# Reading a Mixed Strand Face: Edits to a Minibinder for a DUF7668 Protein

A strand face that mixes oily and charged side chains is awkward to bind. Greasy patches reward close packing, but the acids, bases and exposed backbone around them lose their water when a partner arrives and need polar replacements. A binder has to satisfy both demands on the same few helical turns.

The target is a DUF7668 domain-containing protein from an uncultured Deinococcus species; the sequence shown may be one domain of it. The binder is a small helical minibinder. All structures and verdicts here are computed: they are a prediction model's opinion of the interface, and no laboratory has tested them.

Target sequence: MSEVQGQAPAEIRRTVELLVHGDLLELINENLLHPQLLQITQTGQGGLPIIEKTIERYPGIMTMPPEEQFGHVTFYELRDRTTPGDVTQVILDLWFDEQVSDLSAIFETVPSRPDYGFRLSDVHVL

Starting design, the first baseline: MNKELEENLFEIIEKIAKDNKNPKKAFRIIRYQLDYFLSKGLLSEEEKREMEEIAKKYFEKLKNQ

Predicted complex (target, then binder):
Amino acid sequence: MSEVQGQAPAEIRRTVELLVHGDLLELINENLLHPQLLQITQTGQGGLPIIEKTIERYPGIMTMPPEEQFGHVTFYELRDRTTPGDVTQVILDLWFDEQVSDLSAIFETVPSRPDYGFRLSDVHVL
Amino acid sequence: MNKELEENLFEIIEKIAKDNKNPKKAFRIIRYQLDYFLSKGLLSEEEKREMEEIAKKYFEKLKNQ
């Protein structure tokens, strides 16, 4: 069996717990957001309100993914020569009413801060 | 396209195809990854289309096994 998956680092589980509980501002307090989400766009919006609105469009209640899902995440190595290091990415499906959805959380390492581990960089329909 | 990038994209496509049972979802993830490199200026729109075609052929090959 080819091992293409592994255990999600703890910050990924913590981020999902906060998303499920609707504690989006706590993501900032615990330093769980990728810097790109903290930047205010030219329209005056940060990334977190966009993520909040995206989640709010889903019917039902976000629930924790099955524990097995955190034990089998895939790590994608994105060789981005425009930064000092590689970016590692994890894509994790979000669940509503205990059912998997087409909404995913995307987590990335920050190449300029190798001590950061994974930070939430996007929530996207996949 | 840079040769190192091309090798990385093949590795990514292979992982996505092996890890995703739903072919529509697998292809949407592949497009998301290609858009990452497009946004960084590392991939042109034409190169993205070429990689999408390669991914489609690879995915079809796996379904026929």

The binder's helices 1 and 2 supply most of the modelled interface. They face target strands carrying Tyr76, Leu78, Ile106 and His124, with loop residues such as Thr74, Arg79 and Asp80 at the rim. Each candidate below is compared with the baseline of that moment, and replaces it only if predicted to be better.

## Asn8Gln + Tyr32Val

Q: Asn8 sits on helix 1 and Tyr32 on helix 2. What happens when the first gains length and the second loses its ring and hydroxyl?

A: The candidate is a much poorer predicted binder, and the baseline stays. In the baseline, Asn8 hydrogen-bonds to the target backbone at Glu77 and Arg79 and rests against Arg79. Tyr32 packs against Ile106, His124 and Leu126 and hydrogen-bonds to Asp122. With both edits, the model finds no placement it trusts, so there are no new contacts to compare. Valine cannot replace tyrosine's polar group, which may contribute, but the pair cannot be separated here.

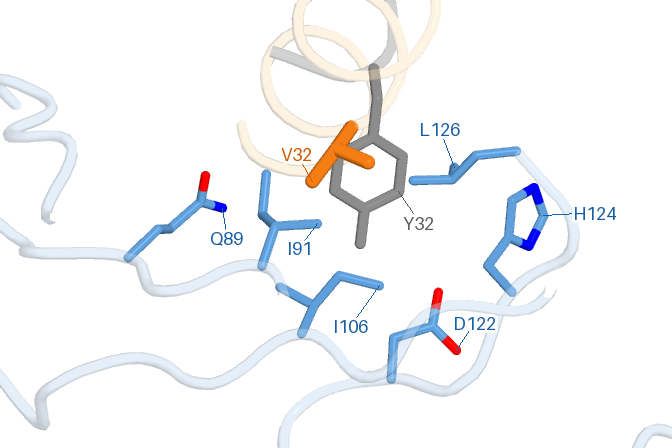
Close-up of Tyr32Val, with the old side chain gray, the new one orange and target residues, including Ile106, Asp122 and His124, blue. Only one of the repeated predictions is pictured each time, with dashes for its possible hydrogen bonds; only those that persist from model to model count as bonds in the text.

## Tyr36Trp

Q: Tyr36 lies mid-interface on helix 2. Does a larger aromatic ring help or crowd?

A: This candidate is a better predicted binder and becomes the new baseline. Tyr36 packs against Leu78 and Asp80 and hydrogen-bonds to Asp80. Trp36 keeps the packing, extends it to Val87, and hydrogen-bonds to Glu108 instead. There is a cost nearby: Lys40 loses its packing and salt bridge with Asp80, and Leu42 loses its contact with Thr82. The likely reason for the net gain is that the broader ring covers more of the oily surface while still offering a polar group.

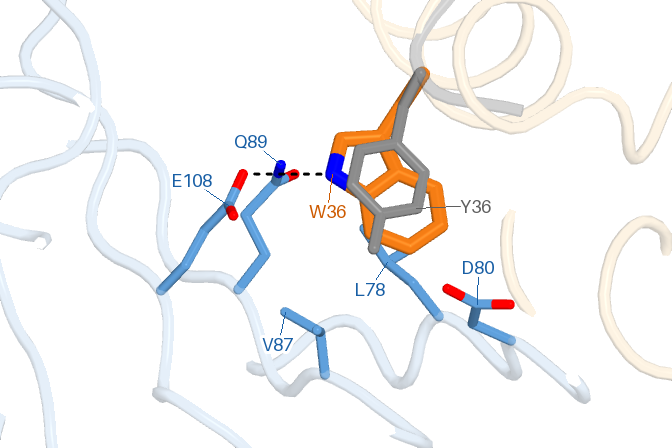
Close-up of Tyr36Trp beside target residues Leu78, Asp80, Val87, Gln89 and Glu108.

## Lys40Ala

Q: Lys40 is near the end of helix 2. What does trimming it to a small, neutral side chain do?

A: The predicted binding is about the same, so the baseline stays. Lys40 now makes only faint contact with the target's Asp80, and Ala40 makes none that lasts. Lys15 also loses its packing against Val4. A side chain doing so little in the model probably has little to lose.

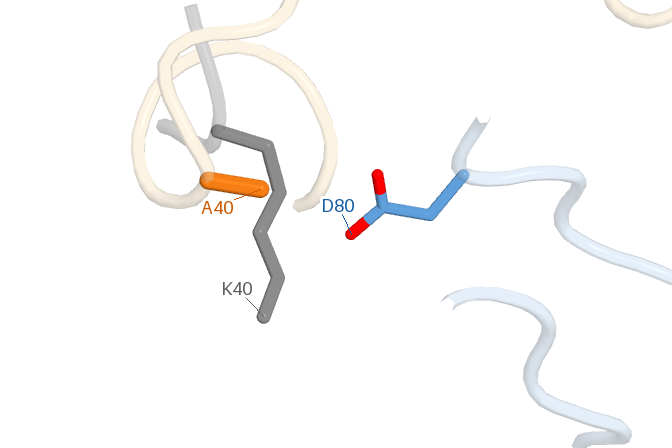
Close-up of Lys40Ala near target residue Asp80.

## Tyr32Leu + Leu42Tyr

Q: One edit swaps an aromatic for an aliphatic on helix 2; the other does the reverse in the loop after it. Do they balance?

A: They do not: the modelled interaction gets much weaker, and the baseline is kept. Tyr32 had packed against Ile106, His124 and Leu126 and hydrogen-bonded to Asp122, while Leu42 had packed against Asp80. The model gives no trustworthy placement for the new pair. Leucine is oily enough for the packing but cannot form the hydrogen bond, a plausible part of the loss. Leu42Tyr may share the blame.

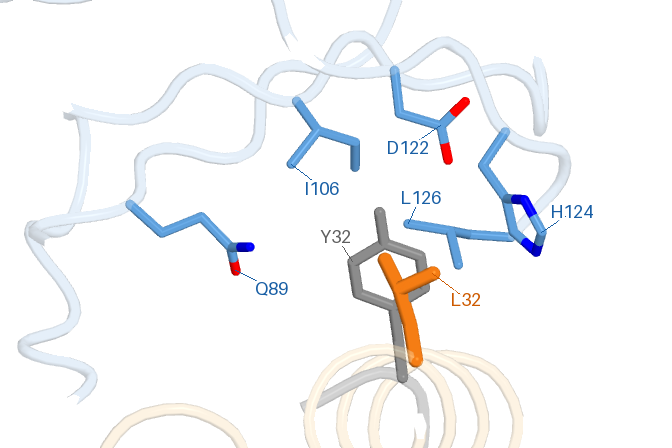
Close-up of Tyr32Leu with target residues Gln89, Ile106, Asp122, His124 and Leu126.

## Asn8Val

Q: On its own, what does a compact, oily side chain do at position 8 of helix 1?

A: It makes a poorer predicted binder, and the baseline stands. Asn8's hydrogen bonds to the backbone of Glu77 and Arg79 vanish, along with its packing against Arg79. Val8 only grazes Arg79 and Arg81, and Lys15 loses its packing against Thr74. Valine's side chain has no polar group to meet that exposed backbone, which probably explains the drop.

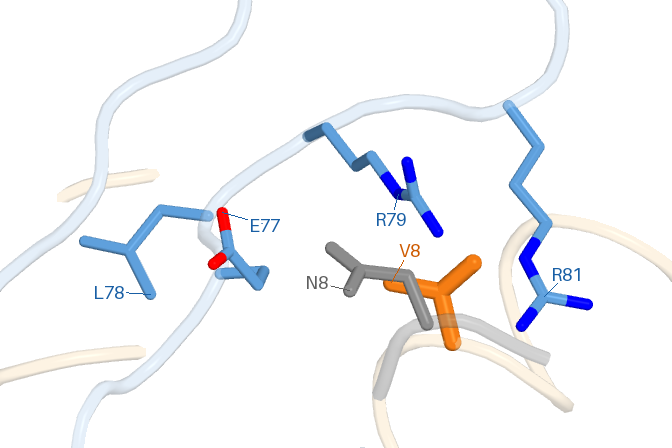
Close-up of Asn8Val near target residues Glu77, Leu78, Arg79 and Arg81.

## Gln33Tyr

Q: Gln33 is on helix 2, close to Trp36. Is a second large aromatic there an improvement?

A: The modelled interaction gets weaker, so the baseline does not change. Gln33 hydrogen-bonds to the target's Gln89. Tyr33 keeps that bond and adds packing against Tyr76, Leu78, Gln89 and Ile91. Meanwhile Trp36 loses its hydrogen bond to Glu108, and Lys15 its packing against Thr74. The extra bulk may disturb its neighbours, and local contact gains do not guarantee a better whole.

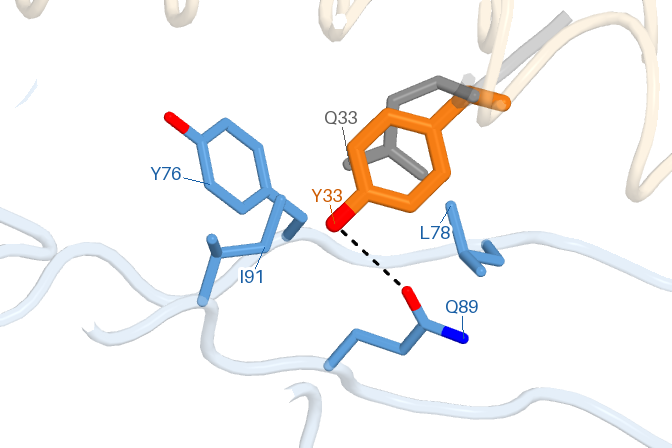
Close-up of Gln33Tyr with target residues Tyr76, Leu78, Gln89 and Ile91.

## Tyr32Gly

Q: What if position 32 on helix 2 loses its side chain altogether?

A: The result is a much poorer predicted binder, and the baseline remains. Tyr32's packing against Ile106, His124 and Leu126 and its hydrogen bond to Asp122 have nothing to replace them, and the model no longer commits to a placement. As the only edit, this one isolates the position: the tyrosine side chain matters strongly in the prediction. Glycine also loosens helices, which may add to the damage.

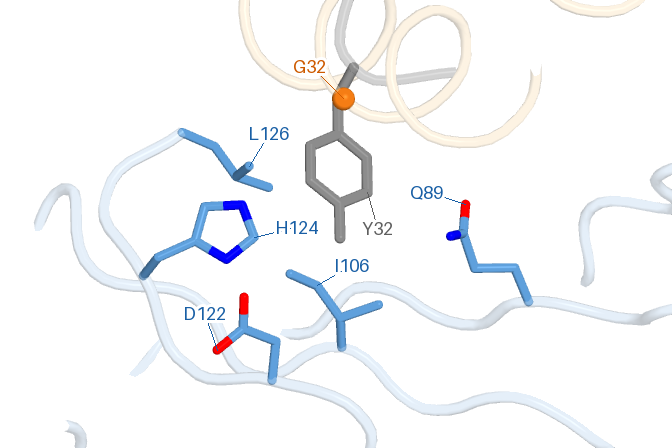
Close-up of Tyr32Gly with target residues Gln89, Ile106, Asp122, His124 and Leu126.

## Lys40Glu

Q: Position 40 on helix 2 has already been tried as alanine. What does reversing the charge do?

A: This candidate is a much poorer predicted binder; the baseline holds. Lys40's faint contact with Asp80 gives way to no lasting contact, and Asp19 loses its hydrogen bond to Gln5. Those small changes hardly explain so large a drop. One possibility is that a negative side chain is unwelcome near the acidic Asp80, which would also fit neutral alanine being tolerated.

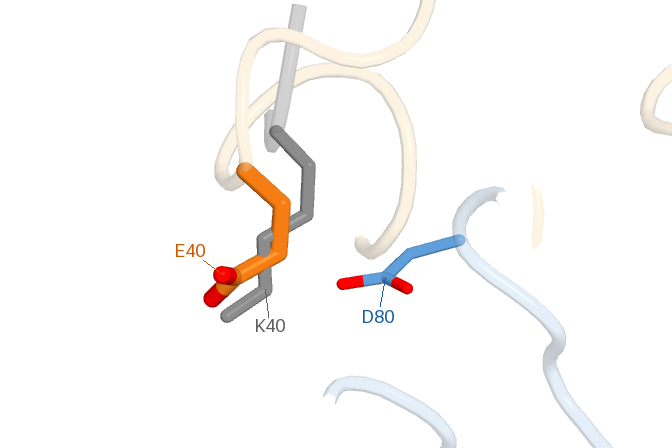
Close-up of Lys40Glu near target residue Asp80.

## Lys15Glu + Leu42Phe

Q: Lys15 on helix 1 flips from positive to negative, while Leu42 in the loop becomes aromatic. What follows?

A: The modelled interaction gets much weaker, and the baseline is retained. Lys15 packs against Val4, Thr74 and Tyr76 and hydrogen-bonds to the backbone of Phe75. Glu15 keeps only the Tyr76 packing and sits against the target's Glu3, a like charge that is probably unfavourable. Phe42 stays on Asp80, as Leu42 did. Elsewhere, Trp36 gains packing on Glu108, but Asn8 loses its packing on Arg79 and its bond to the Glu77 backbone, and Glu11 loses its salt bridge with Arg79. The separate shares of the two edits are unknown.

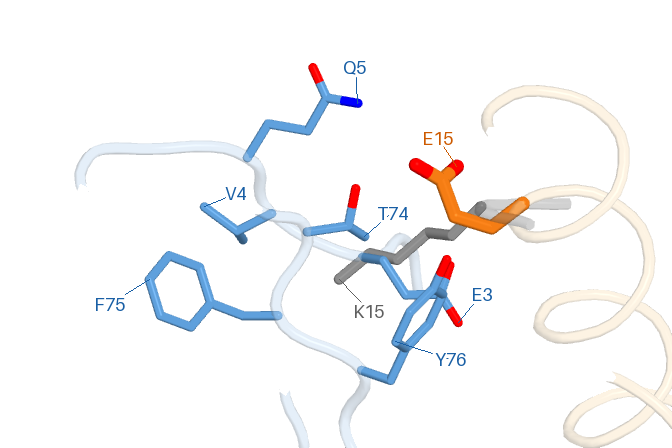
Close-up of Lys15Glu with target residues Glu3, Val4, Gln5, Thr74, Phe75 and Tyr76.

## Lys15Arg + Phe37Leu

Q: Here Lys15 keeps its positive charge, and Phe37 on helix 2 stays oily but loses its ring. Are such conservative edits safe?

A: Not in this model: the candidate is a much poorer predicted binder, leaving the baseline in place. Arg15 retains the packing against Val4, Thr74 and Tyr76 but drops the hydrogen bond to the Phe75 backbone. Phe37 packs against Leu78, whereas Leu37 merely brushes Arg79. Trp36 gains packing on Glu108, but Asn8 loses its bond to the Arg79 backbone, Glu11 its salt bridge with Arg79, and Ile12 its packing on Leu78. Leucine's smaller surface may weaken the oily contact, though neither edit can be singled out.

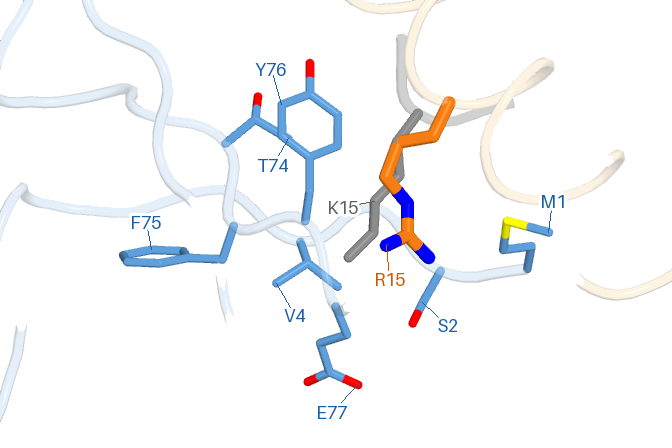
Close-up of Lys15Arg near target residues including Val4, Thr74, Phe75 and Tyr76.

## Asp19Ser + Leu42Met

Q: At the end of helix 1 an acid becomes a small neutral side chain, and in the loop leucine becomes methionine. Which way does the prediction move?

A: It is a better predicted binder, and it becomes the baseline. Asp19 hydrogen-bonds to Gln5 and Thr74 and packs against Thr74; Ser19 gives up Gln5 but keeps both kinds of contact with Thr74. Met42 packs against Asp80 just as Leu42 did. Asn20 gains a hydrogen bond to Tyr76. Serine may suit this spot by staying polar without a charge, but the edits arrive together and the credit cannot be divided.

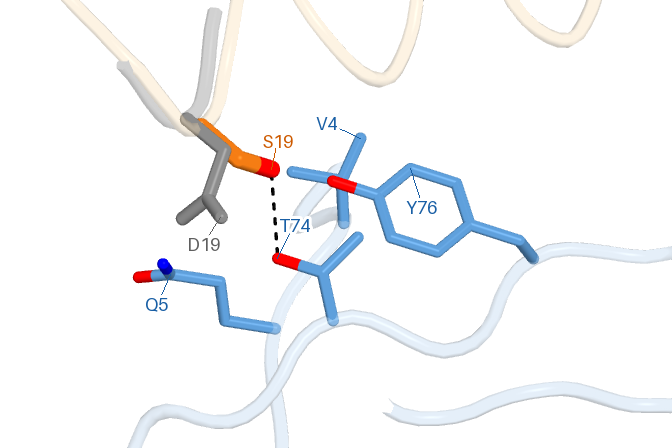
Close-up of Asp19Ser with target residues Val4, Gln5, Thr74 and Tyr76.

## Asn2Asp + Glu45Lys

Q: Neither Asn2, near the start of the chain, nor Glu45, on helix 3, has a lasting target contact. Can new charges find work there?

A: The predicted binding is about the same, and the baseline stays. Asp2 forms a salt bridge with the target's Arg81, as opposite charges can, while Lys45 remains out of contact. The contacts do not show why the added salt bridge brings no overall gain.

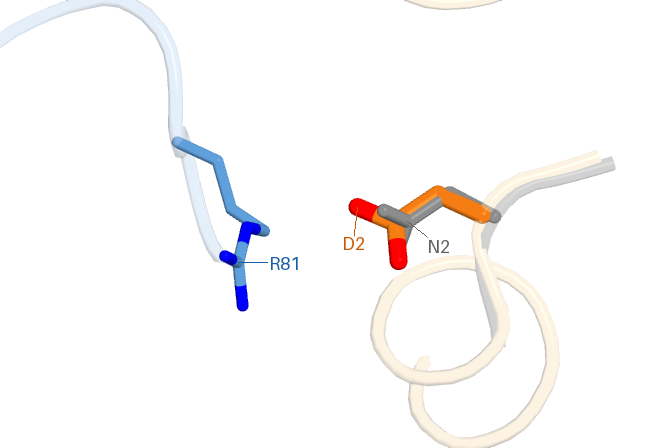
Close-up of Asn2Asp near target residue Arg81.

## Lys15Ile + Ser19Leu

Q: Both edits make helix 1 oilier. Does this edge of the target welcome that?

A: The candidate is a poorer predicted binder, so the baseline is unchanged. Ile15 still packs against Val4 and Tyr76 but loses Thr74 and the hydrogen bond to the Phe75 backbone. Leu19 packs against Gln5 and Thr74 without Ser19's hydrogen bond to Thr74. Lys18 also loses Val4, and Asn20 loses its bond to Tyr76. The likely problem is polar partners left unsatisfied, with the blame undivided between the edits.

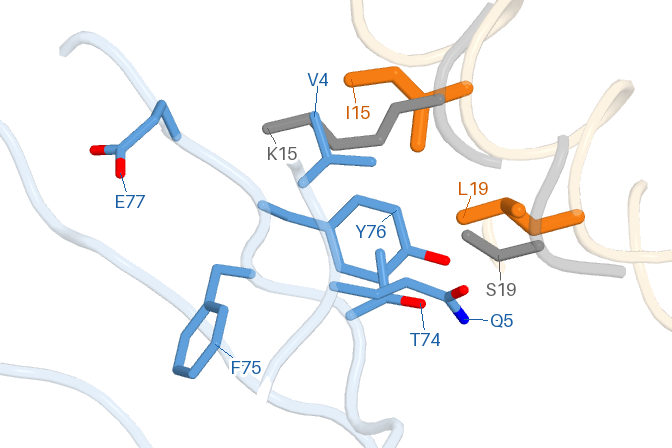
Close-up of Lys15Ile and Ser19Leu with target residues Val4, Gln5, Thr74, Phe75, Tyr76 and Glu77.

## Asn20Leu + Lys25Ile

Q: Asn20 is in the loop between helices 1 and 2, and Lys25 is on helix 2. What if both polar side chains become aliphatic?

A: The modelled interaction gets much weaker, and the baseline stays. Asn20 had hydrogen-bonded to Tyr76, and Lys25 had formed a salt bridge with Asp93. The model offers no reliable placement for the edited design. Isoleucine cannot pair with an acid, a plausible contributor, but the edits are not tested apart.

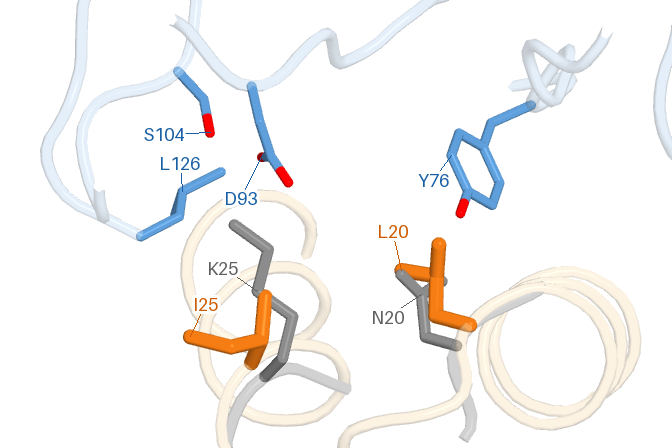
Close-up of Asn20Leu and Lys25Ile, laid onto the earlier design's pose, with target residues Tyr76, Asp93, Ser104 and Leu126.

## Lys18Leu + Phe37Tyr

Q: Lys18 on helix 1 turns oily, and Phe37 on helix 2 gains a hydroxyl. Is that a fair exchange?

A: It gives a poorer predicted binder; the baseline is kept. Lys18 packs against Val4, but Leu18 only skims Ser2. Tyr37 keeps Phe37's packing on Leu78 and adds a hydrogen bond to the Arg79 backbone, while Met42 gains packing on Arg79. Against that, Asn8 loses its bond to the same backbone and Glu11 its salt bridge with Arg79. The new tyrosine may simply displace existing partners, though Lys18Leu could matter too.

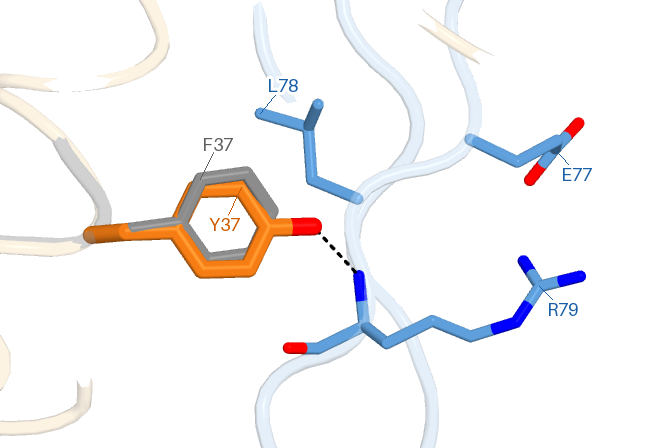
Close-up of Phe37Tyr with target residues Glu77, Leu78 and Arg79.

## Phe27Met

Q: Phe27 is on helix 2 but has no lasting contact with the target. Does replacing its ring matter?

A: The predicted binding is about the same, and the baseline stays. Met27 makes no lasting target contact either. The match suits a position that does not meet the target.

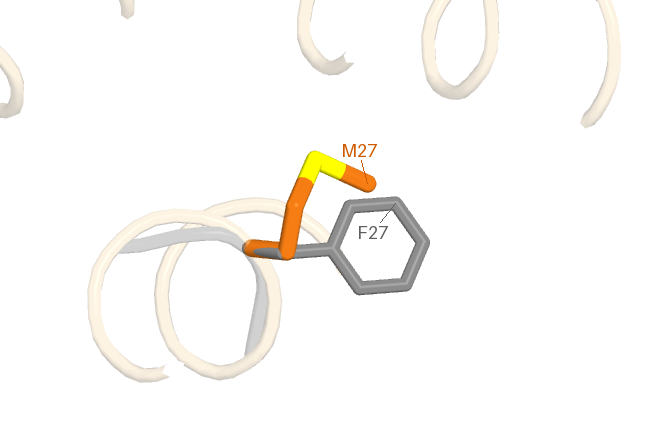
Close-up of Phe27Met, where no target residue is close enough to be drawn.

## Ile16Val + Met42Glu

Q: Ile16 on helix 1 becomes slightly smaller, and Met42 in the loop becomes acidic. What is the net effect?

A: The prediction comes out about the same, so the baseline is retained. Val16 packs against Tyr76 as Ile16 did. Glu42 stays against Asp80 and adds much: packing on Arg81 and Thr82, hydrogen bonds to their backbone, and a salt bridge with Arg81. Lys40 gains packing on Asp80, while Lys18 loses Val4. Glu42 also sits close to Asp80's like charge, which may offset the gains.

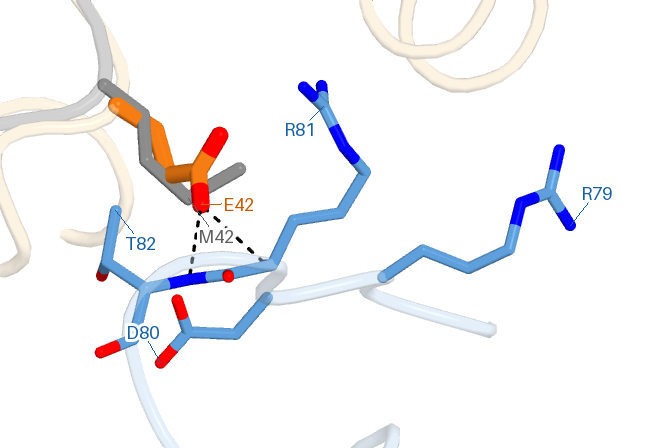
Close-up of Met42Glu with target residues Arg79, Asp80, Arg81 and Thr82.

## The Resulting Design

The overall best is the candidate from Asp19Ser + Leu42Met, which also carries Tyr36Trp. It is a much better predicted binder than the starting design, and the model is confident of its interface.

Final design: MNKELEENLFEIIEKIAKSNKNPKKAFRIIRYQLDWFLSKGMLSEEEKREMEEIAKKYFEKLKNQ

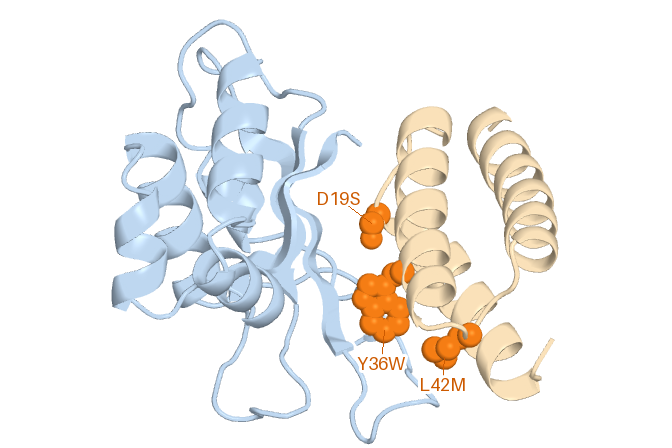
The whole final complex, with the target pale blue, the binder pale orange and the side chains that differ from the start shown as orange spheres.

## What This Target Wants from a Binder

The predictions favor aromatic side chains at the centre of helix 2, chosen for polarity as well as size. Position 32 wants tyrosine, which packs against Ile106, His124 and Leu126 and reaches Asp122; glycine alone is enough to ruin the prediction, and valine and leucine fail in paired edits. Position 36 favors tryptophan, over Leu78 and Val87 with a bond to Glu108. Phenylalanine at 37 looks best against Leu78, although both alternatives came with another edit. Bulk is not a general remedy, since tyrosine at 33 adds packing and still does worse than glutamine.

Helix 1 needs polar side chains that can serve the target's exposed backbone. Asparagine at 8 does this at Glu77 and Arg79, and valine alone does not. Lysine at 15 does it at Phe75; glutamate, arginine and isoleucine all do worse there, always in company. Serine at 19 keeps its link to Thr74 and belongs to a successful pair, while leucine belongs to a poorer one.

Charge deserves care. Lysine at 25 matches Asp93, though its replacement was tested only alongside another edit. Near Asp80, position 40 tolerates alanine but not glutamate. Position 42 is more forgiving: methionine appears in the best design, and glutamate in a candidate that roughly ties it. The predictions advise against removing polar partners from exposed backbone, placing acids near Glu3, or judging an edit only by the contacts it adds.